Shaping a minibinder against ribosomal protein uL22c

A helical phenylalanine, set among hydrophobic neighbours and fringed by charges, marks this site on the target, large ribosomal subunit protein uL22c from Sar. The binder has 65 residues and meets the site with two helices joined by an acidic loop.

Target: MSNSQSVKAVAKYIRMSPHKIRRVLDQIRGRSYQEALMILEFLPYDAKGPIWQVVHSAAANANHNYGFDKKKLIIDQIFADEGPKLKRIRPRAQGRAYKILKPTCHITVIMKENS

Starting binder: PSAAIIALYEDSKKLVQYQYQQFKAAMDEDDDDDDDDDDYDEKYDEFILINLKLAQFIIDLMKQQ

Co-folded model of the target and the binder:
Amino acid sequence: MSNSQSVKAVAKYIRMSPHKIRRVLDQIRGRSYQEALMILEFLPYDAKGPIWQVVHSAAANANHNYGFDKKKLIIDQIFADEGPKLKRIRPRAQGRAYKILKPTCHITVIMKENS
Amino acid sequence: PSAAIIALYEDSKKLVQYQYQQFKAAMDEDDDDDDDDDDYDEKYDEFILINLKLAQFIIDLMKQQ
């Protein structure tokens, strides 16, 4: 039996731009779980919340379900997919409203234990 | 990591948090929060990129210890 198990977690419908999220994801891709958390704690803005939660959930699942050591976990893959855009109509002055599209994304993290 | 590097990390987090609150307050005064693209403001992108580079630098220093 191959011992190449990976652990996946998905956070869907995050009300943030995938472009902005990807900048953060690029910095943590390939890093250990501990390094990723330190980077995420460093960032004070809203993107860290959803990213932190999905990364934390993946690590907790790995530790709980498979007994993996969190200190050995590596972020193997992490990426954001575009989600549906939330349509908003801003009625500033009645006949002058126009459509505003609020982006969403889905964050997927895949972790493996470092051999 | 040395105590000095750990202290640098903790102090830098506090500074970034403070700067973010000032940056956020300034944007809220000038912008309508309903706009679709406030996440792509060039100033916002520069703030994020600078702080990500700083975080990466500090983390790499801690690994060298």

All structures and outcomes here come from comparing predicted complexes, not from measurement. Each mutant is judged against the parent, the best design so far, and replaces it only by ranking better. Mutations are always in the binder.

Problem: Leu54, in the second helix, rests on the target's Phe42. What does Leu54→Ile do?

Solution: It is predicted to be harmless, and the parent stays. Ile54 has no lasting contact, so this touch on the ring seems dispensable.

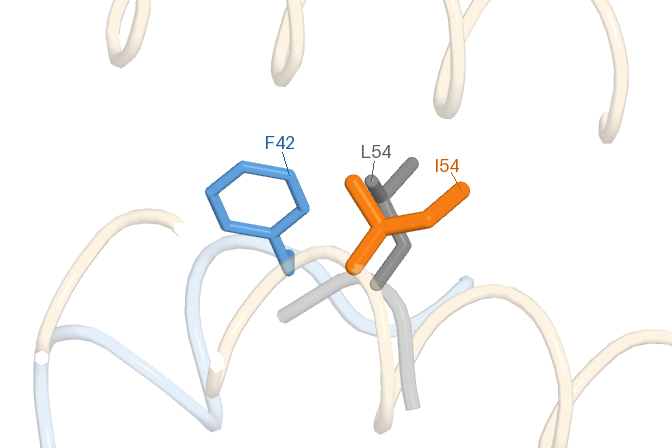
Leu54→Ile near the target's Phe42, with the old side chain gray, the new one orange and target residues blue. These views use one predicted model apiece and draw its polar contacts as dashes; the description keeps to bonds found in a majority of the models.

Problem: Val16, in the first helix, lies against the target's Phe42 and Pro44. How does Val16→Tyr fare?

Solution: The mutant ranks worse. The model cannot place it reliably, perhaps because tyrosine is too bulky for the space valine fills.

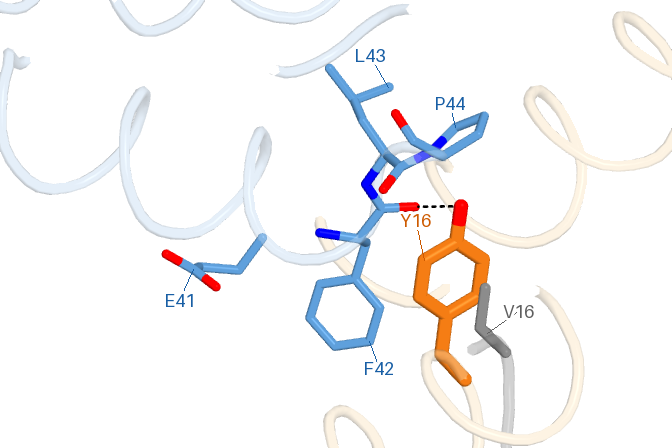
Val16→Tyr beside the target's Glu41, Phe42, Leu43 and Pro44.

Problem: In the second helix, Tyr44 grazes the target's Lys20 and Tyr45, and Leu49 grazes its Arg23. What follows from Tyr44→Trp with Leu49→Tyr?

Solution: The ranking hardly moves, and neither is kept. Trp44 leans on the target's Pro44, while Tyr49 finds no stable partner.

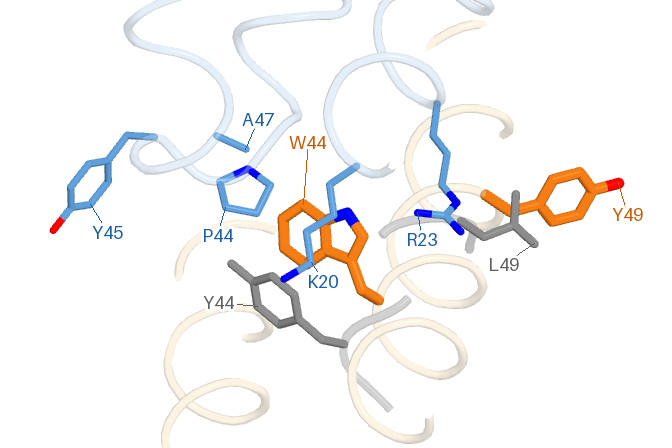
Tyr44→Trp and Leu49→Tyr with the target's Lys20, Arg23, Pro44 and Tyr45.

Problem: Leu52, in the second helix, presses against the target's Val24, Gln27 and Leu43. What happens with Leu52→Gly?

Solution: The mutant is far more likely to bind, by the model, and becomes the parent. Gly52 only brushes the target's Gln27 and Leu43, but the binder's Tyr20 and Lys24 now reach target Asp46, the lysine through a salt bridge. Leucine's bulk may have kept the helices from settling.

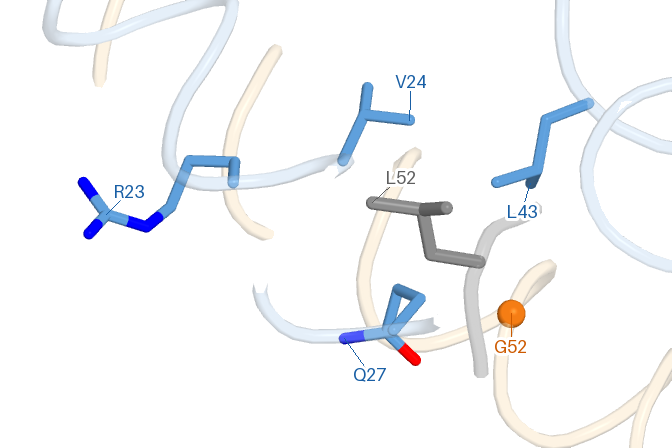
Leu52→Gly facing the target's Arg23, Val24, Gln27 and Leu43.

Problem: Ser12, in the first helix, touches the target's Phe42, and Gly52 skims its Gln27 and Leu43. What of Ser12→Lys with Gly52→Ala?

Solution: The pair is predicted to be helpful, and both carry forward. Lys12 stays on target Phe42, and Ala52 meets target Gln27. The binder's Gln17 and Tyr20 gain contact with target Tyr45, although its Lys13 loses a salt bridge to target Glu41. Alanine may steady the helix while remaining small, but neither mutation can be credited alone.

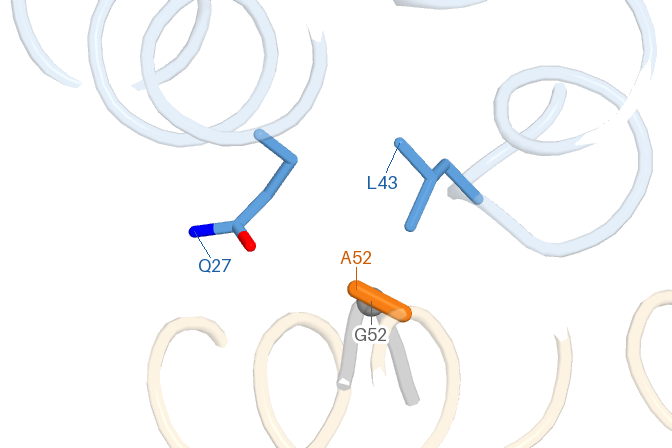
Gly52→Ala beside the target's Gln27 and Leu43.

Problem: Along the second helix, Tyr40 contacts the target's Lys20, Ala55 sits on its Ile39 and Phe42, and Gln56 hydrogen-bonds to its Arg31. How do Tyr40→Asp, Ala55→Leu and Gln56→Met fare together?

Solution: They rank far worse, with no dependable binding geometry. Crowding at 55 or lost contacts at 40 and 56 could each be responsible.

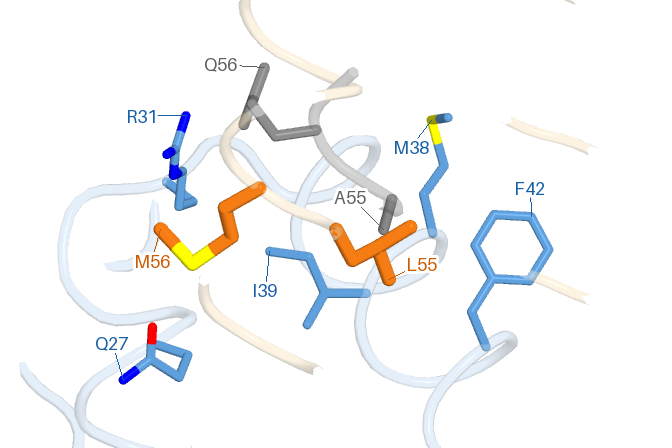
Ala55→Leu and Gln56→Met near the target's Arg31, Ile39 and Phe42.

Problem: Glu46, in the second helix, has no regular target partner, whereas Gln56 bonds to the target's Arg31. What do Glu46→Asp and Gln56→Ala do?

Solution: By the model, binding becomes far less likely. The binder shifts, with Asp46 just reaching target Arg23 and Ala56 grazing target Arg31 and Ile39. The binder's Gln17 loses hydrogen bonds to the backbone of target Leu43 and Tyr45. This mutant cannot separate the two mutations' effects.

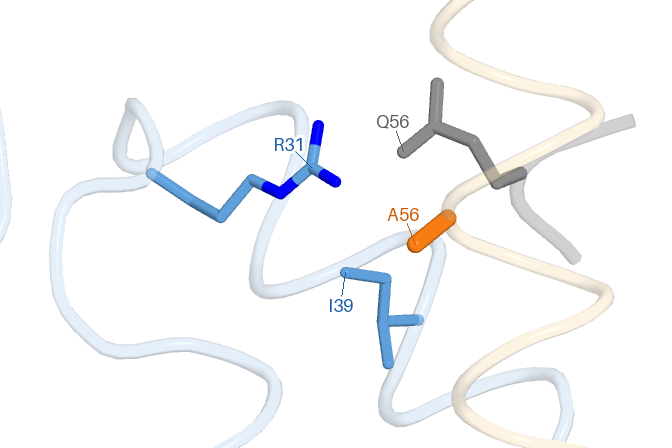
Gln56→Ala with the target's Arg31 and Ile39.

Problem: Asp31, in the loop, lightly touches the target's Arg90. What is the effect of Asp31→Ala?

Solution: The mutant ranks level with the parent and is set aside. Ala31 holds no contact, suggesting that this charge contributes little.

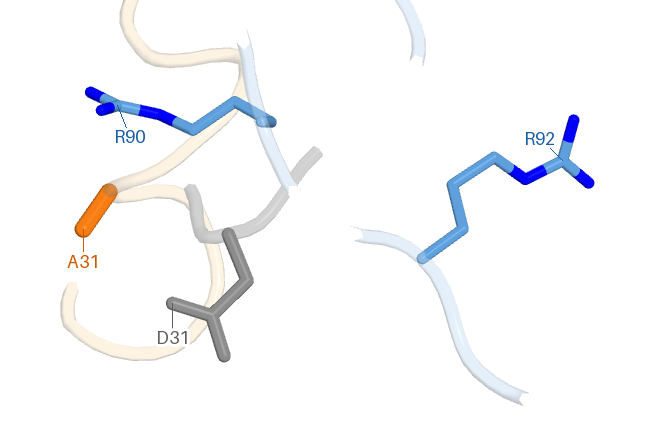
Asp31→Ala near the target's Arg90 and Arg92.

Problem: Asp41, in the second helix, skims the target's His19 and Lys20, as Asp31 does its Arg90. What if Asp41→Glu accompanies Asp31→Ala?

Solution: The pair is predicted to be neutral, so the parent stands. Ala31 is again out of contact, while Glu41 rests on target His19. The binder's Asp45 gains a hydrogen bond to that histidine but loses its salt bridge to target Arg23, so gains and losses may cancel.

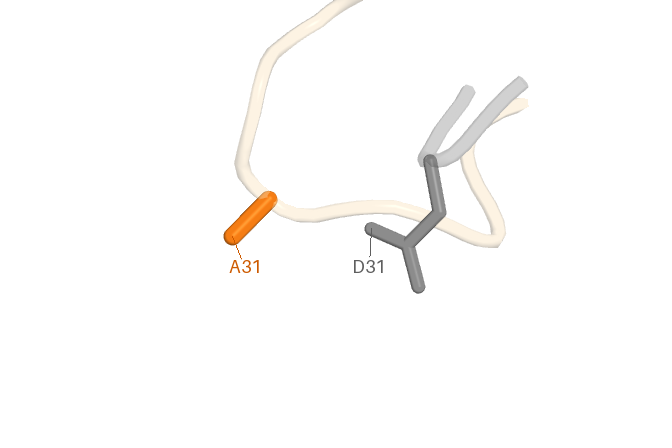
Asp31→Ala, with the old binder laid onto the new pose and no target residue close enough to draw.

Problem: In the first helix, Tyr9 lies on the target's Met38 and Phe42 and hydrogen-bonds to that methionine's backbone, while Lys13 lies on target Glu41 and Phe42. What comes of Tyr9→Lys with Lys13→Gly?

Solution: The prediction is strongly harmful, and no clear placement emerges. Removing an aromatic ring and a long side chain probably strips packing from target Phe42, and glycine may also loosen the helix.

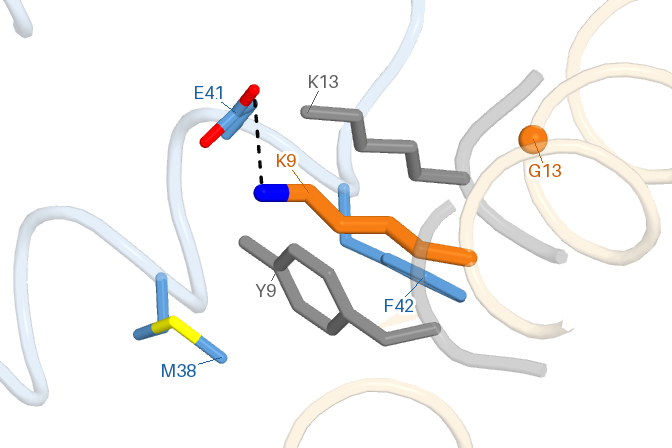
Tyr9→Lys and Lys13→Gly against the target's Met38, Glu41 and Phe42.

Problem: Glu46 makes no sustained contact with the target. How does Glu46→Asp fare alone?

Solution: It ranks far worse. Asp46 is also out of contact, while the binder's Asn51 leaves target Phe42 and its Ile48 meets target Leu43. These contacts do not explain so large a drop, though aspartate's weaker preference for helices might. This mutation could also account for the earlier result with Gln56→Ala.

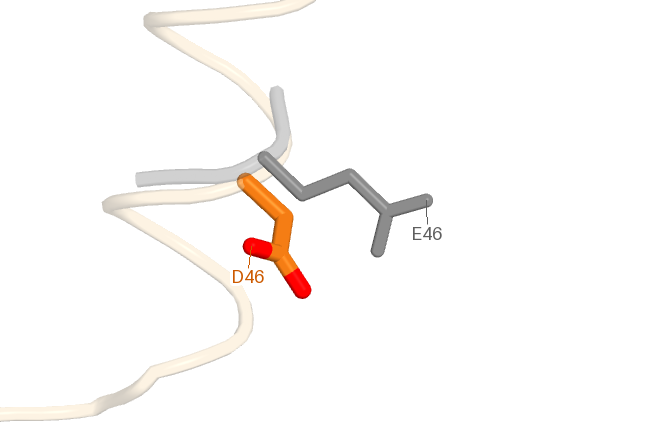
Glu46→Asp, with no target residue near enough to show.

Problem: Tyr40 lies along the target's Lys20. What happens when Tyr40→Phe removes its hydroxyl?

Solution: The model finds binding less likely. Phe40 keeps the contact, but salt bridges from binder Asp32 to target Arg92 and from binder Asp45 to target Arg23 disappear. A polar ring tip may better suit the neighbouring lysine.

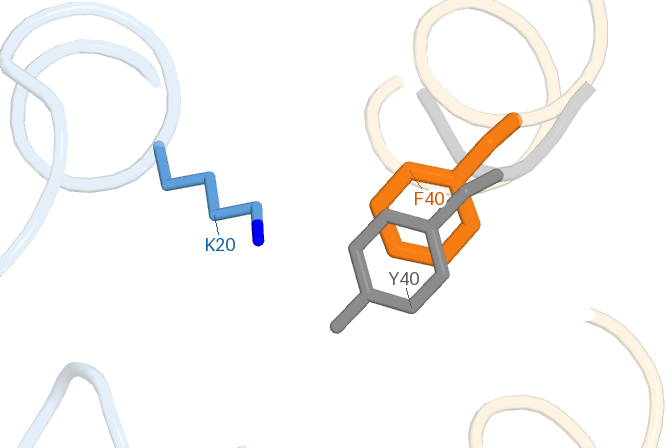
Tyr40→Phe beside the target's Lys20.

Problem: Tyr20, in the first helix, covers the target's Pro44, Tyr45 and Asp46, hydrogen-bonding to the last. What does Tyr20→Asn do?

Solution: It is predicted to be very harmful. Asn20 still touches target Pro44 and bonds to the backbone of target Leu43 and Tyr45, but the binder's Tyr9 and Gln17 lose backbone bonds to the target. The new bonds apparently cannot replace those and the ring's broad coverage.

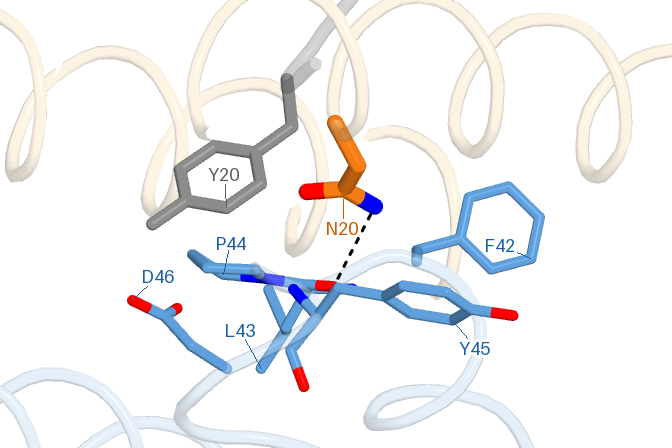
Tyr20→Asn with the target's Leu43, Pro44, Tyr45 and Asp46.

Problem: Gln56 hydrogen-bonds to the target's Arg31. How does Gln56→Ser compare?

Solution: This mutant ranks worse. Ser56 only brushes target Gln27, Arg31 and Ile39, and the binder shifts, drawing its Gln17 and Tyr20 off target Tyr45. Position 56 seems to need both reach and polarity, a combination that alanine and methionine also lack.

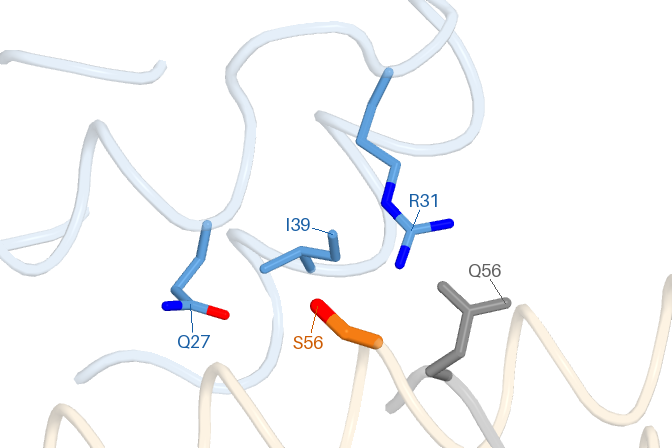
Gln56→Ser near the target's Gln27, Arg31 and Ile39.

Problem: Tyr9 contacts the target's Met38 and Phe42, and Tyr44 now contacts its Lys20 and Pro44, each tyrosine also bonding to target backbone. What results from Tyr9→Leu with Tyr44→Trp?

Solution: The mutant is much less likely to bind, by the model, and its position is uncertain. Both hydroxyls are gone. Trp44 was tolerated earlier, which casts suspicion on Leu9, but that was in a parent where Tyr44 made little contact.

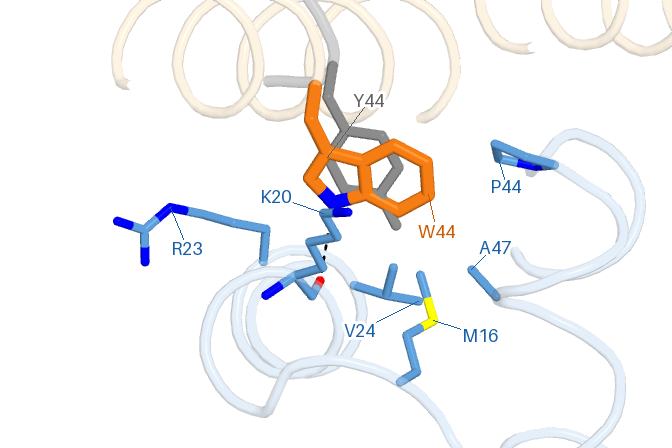
Tyr44→Trp among the target's Met16, Lys20, Arg23, Val24, Pro44 and Ala47.

Problem: Early in the second helix, Asp39 has no steady partner, Asp41 grazes the target's His19 and Lys20, and Asp45 forms a salt bridge with its Arg23. What do Asp39→Tyr, Asp41→Glu and Asp45→Glu do together?

Solution: The mutant ranks better, and all three are kept. Tyr39 has no lasting contact, Glu41 skims target His19, and Glu45 rests on target Arg23 without the salt bridge. The contacts do not explain the gain, though replacing three aspartates may stabilize the helix.

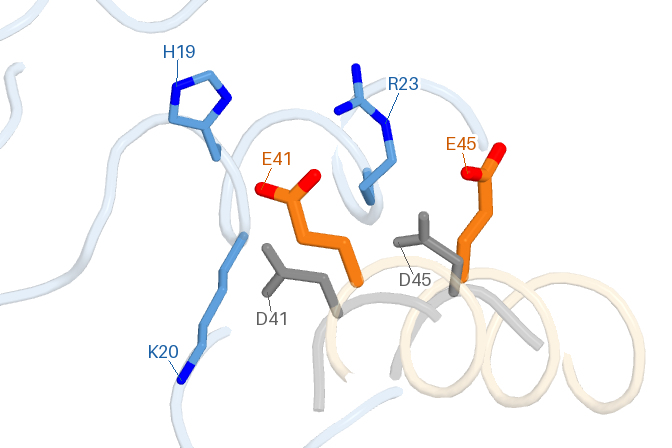
Asp45→Glu and Asp41→Glu with the target's His19, Lys20 and Arg23.

Problem: Leu49 now just reaches the target's Gln27. What does Leu49→Ile change?

Solution: It is predicted to make little difference, and the parent stays. Ile49 touches the same glutamine just as lightly, as might be expected at an interface's edge.

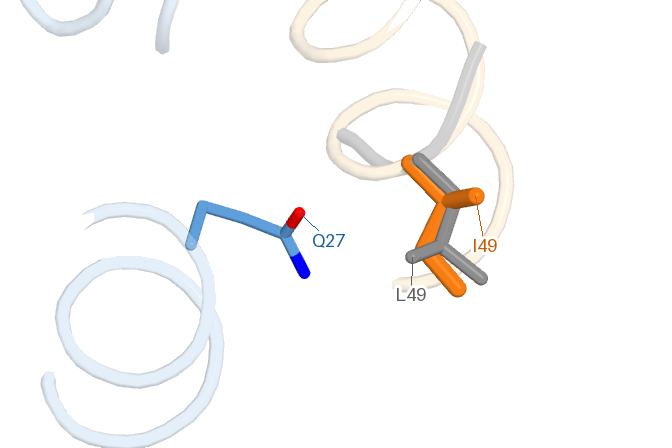
Leu49→Ile beside the target's Gln27.

The best design carries Ser12→Lys, Asp39→Tyr, Asp41→Glu, Asp45→Glu and Leu52→Ala. It ranks far better than the start, and its interface is predicted with confidence.

Final binder: PSAAIIALYEDKKKLVQYQYQQFKAAMDEDDDDDDDDDYYEEKYEEFILINAKLAQFIIDLMKQQ

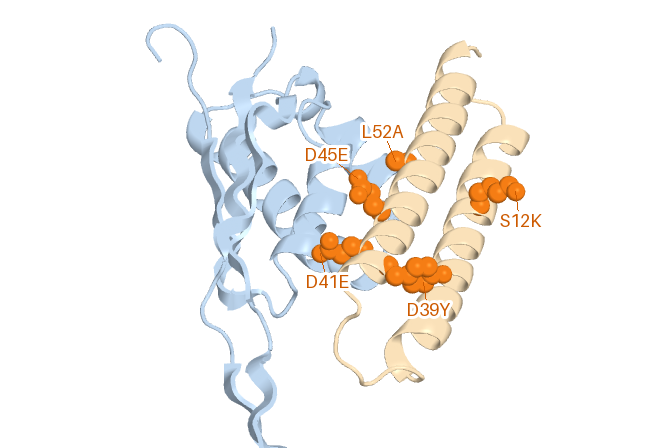
The final complex, with the target pale blue, the binder pale orange and side chains that differ from the start as orange spheres.

The predictions favor a binder that surrounds the target's Phe42 with both helices. On the first, they favor tyrosine at 9 against target Met38, a compact valine at 16, and tyrosine at 20 over target Pro44, Tyr45 and Asp46. The binder's Lys12 and Lys13 flank the phenylalanine, its Gln17 bonds to target backbone, and its Lys24 pairs with target Asp46.

On the second helix, they favor a small residue at 52, tyrosine at 40 beside target Lys20, and a long polar glutamine at 56 for target Arg31. Glutamate is preferred to aspartate at 46, and possibly at 41 and 45. The changes to avoid, by the model, are bulk at 16 or 52, shortening at 46 or 56, and loss of tyrosine at 20 or 40. Replacing Tyr9 or enlarging Ala55 also looks risky, although those changes were tested only alongside others.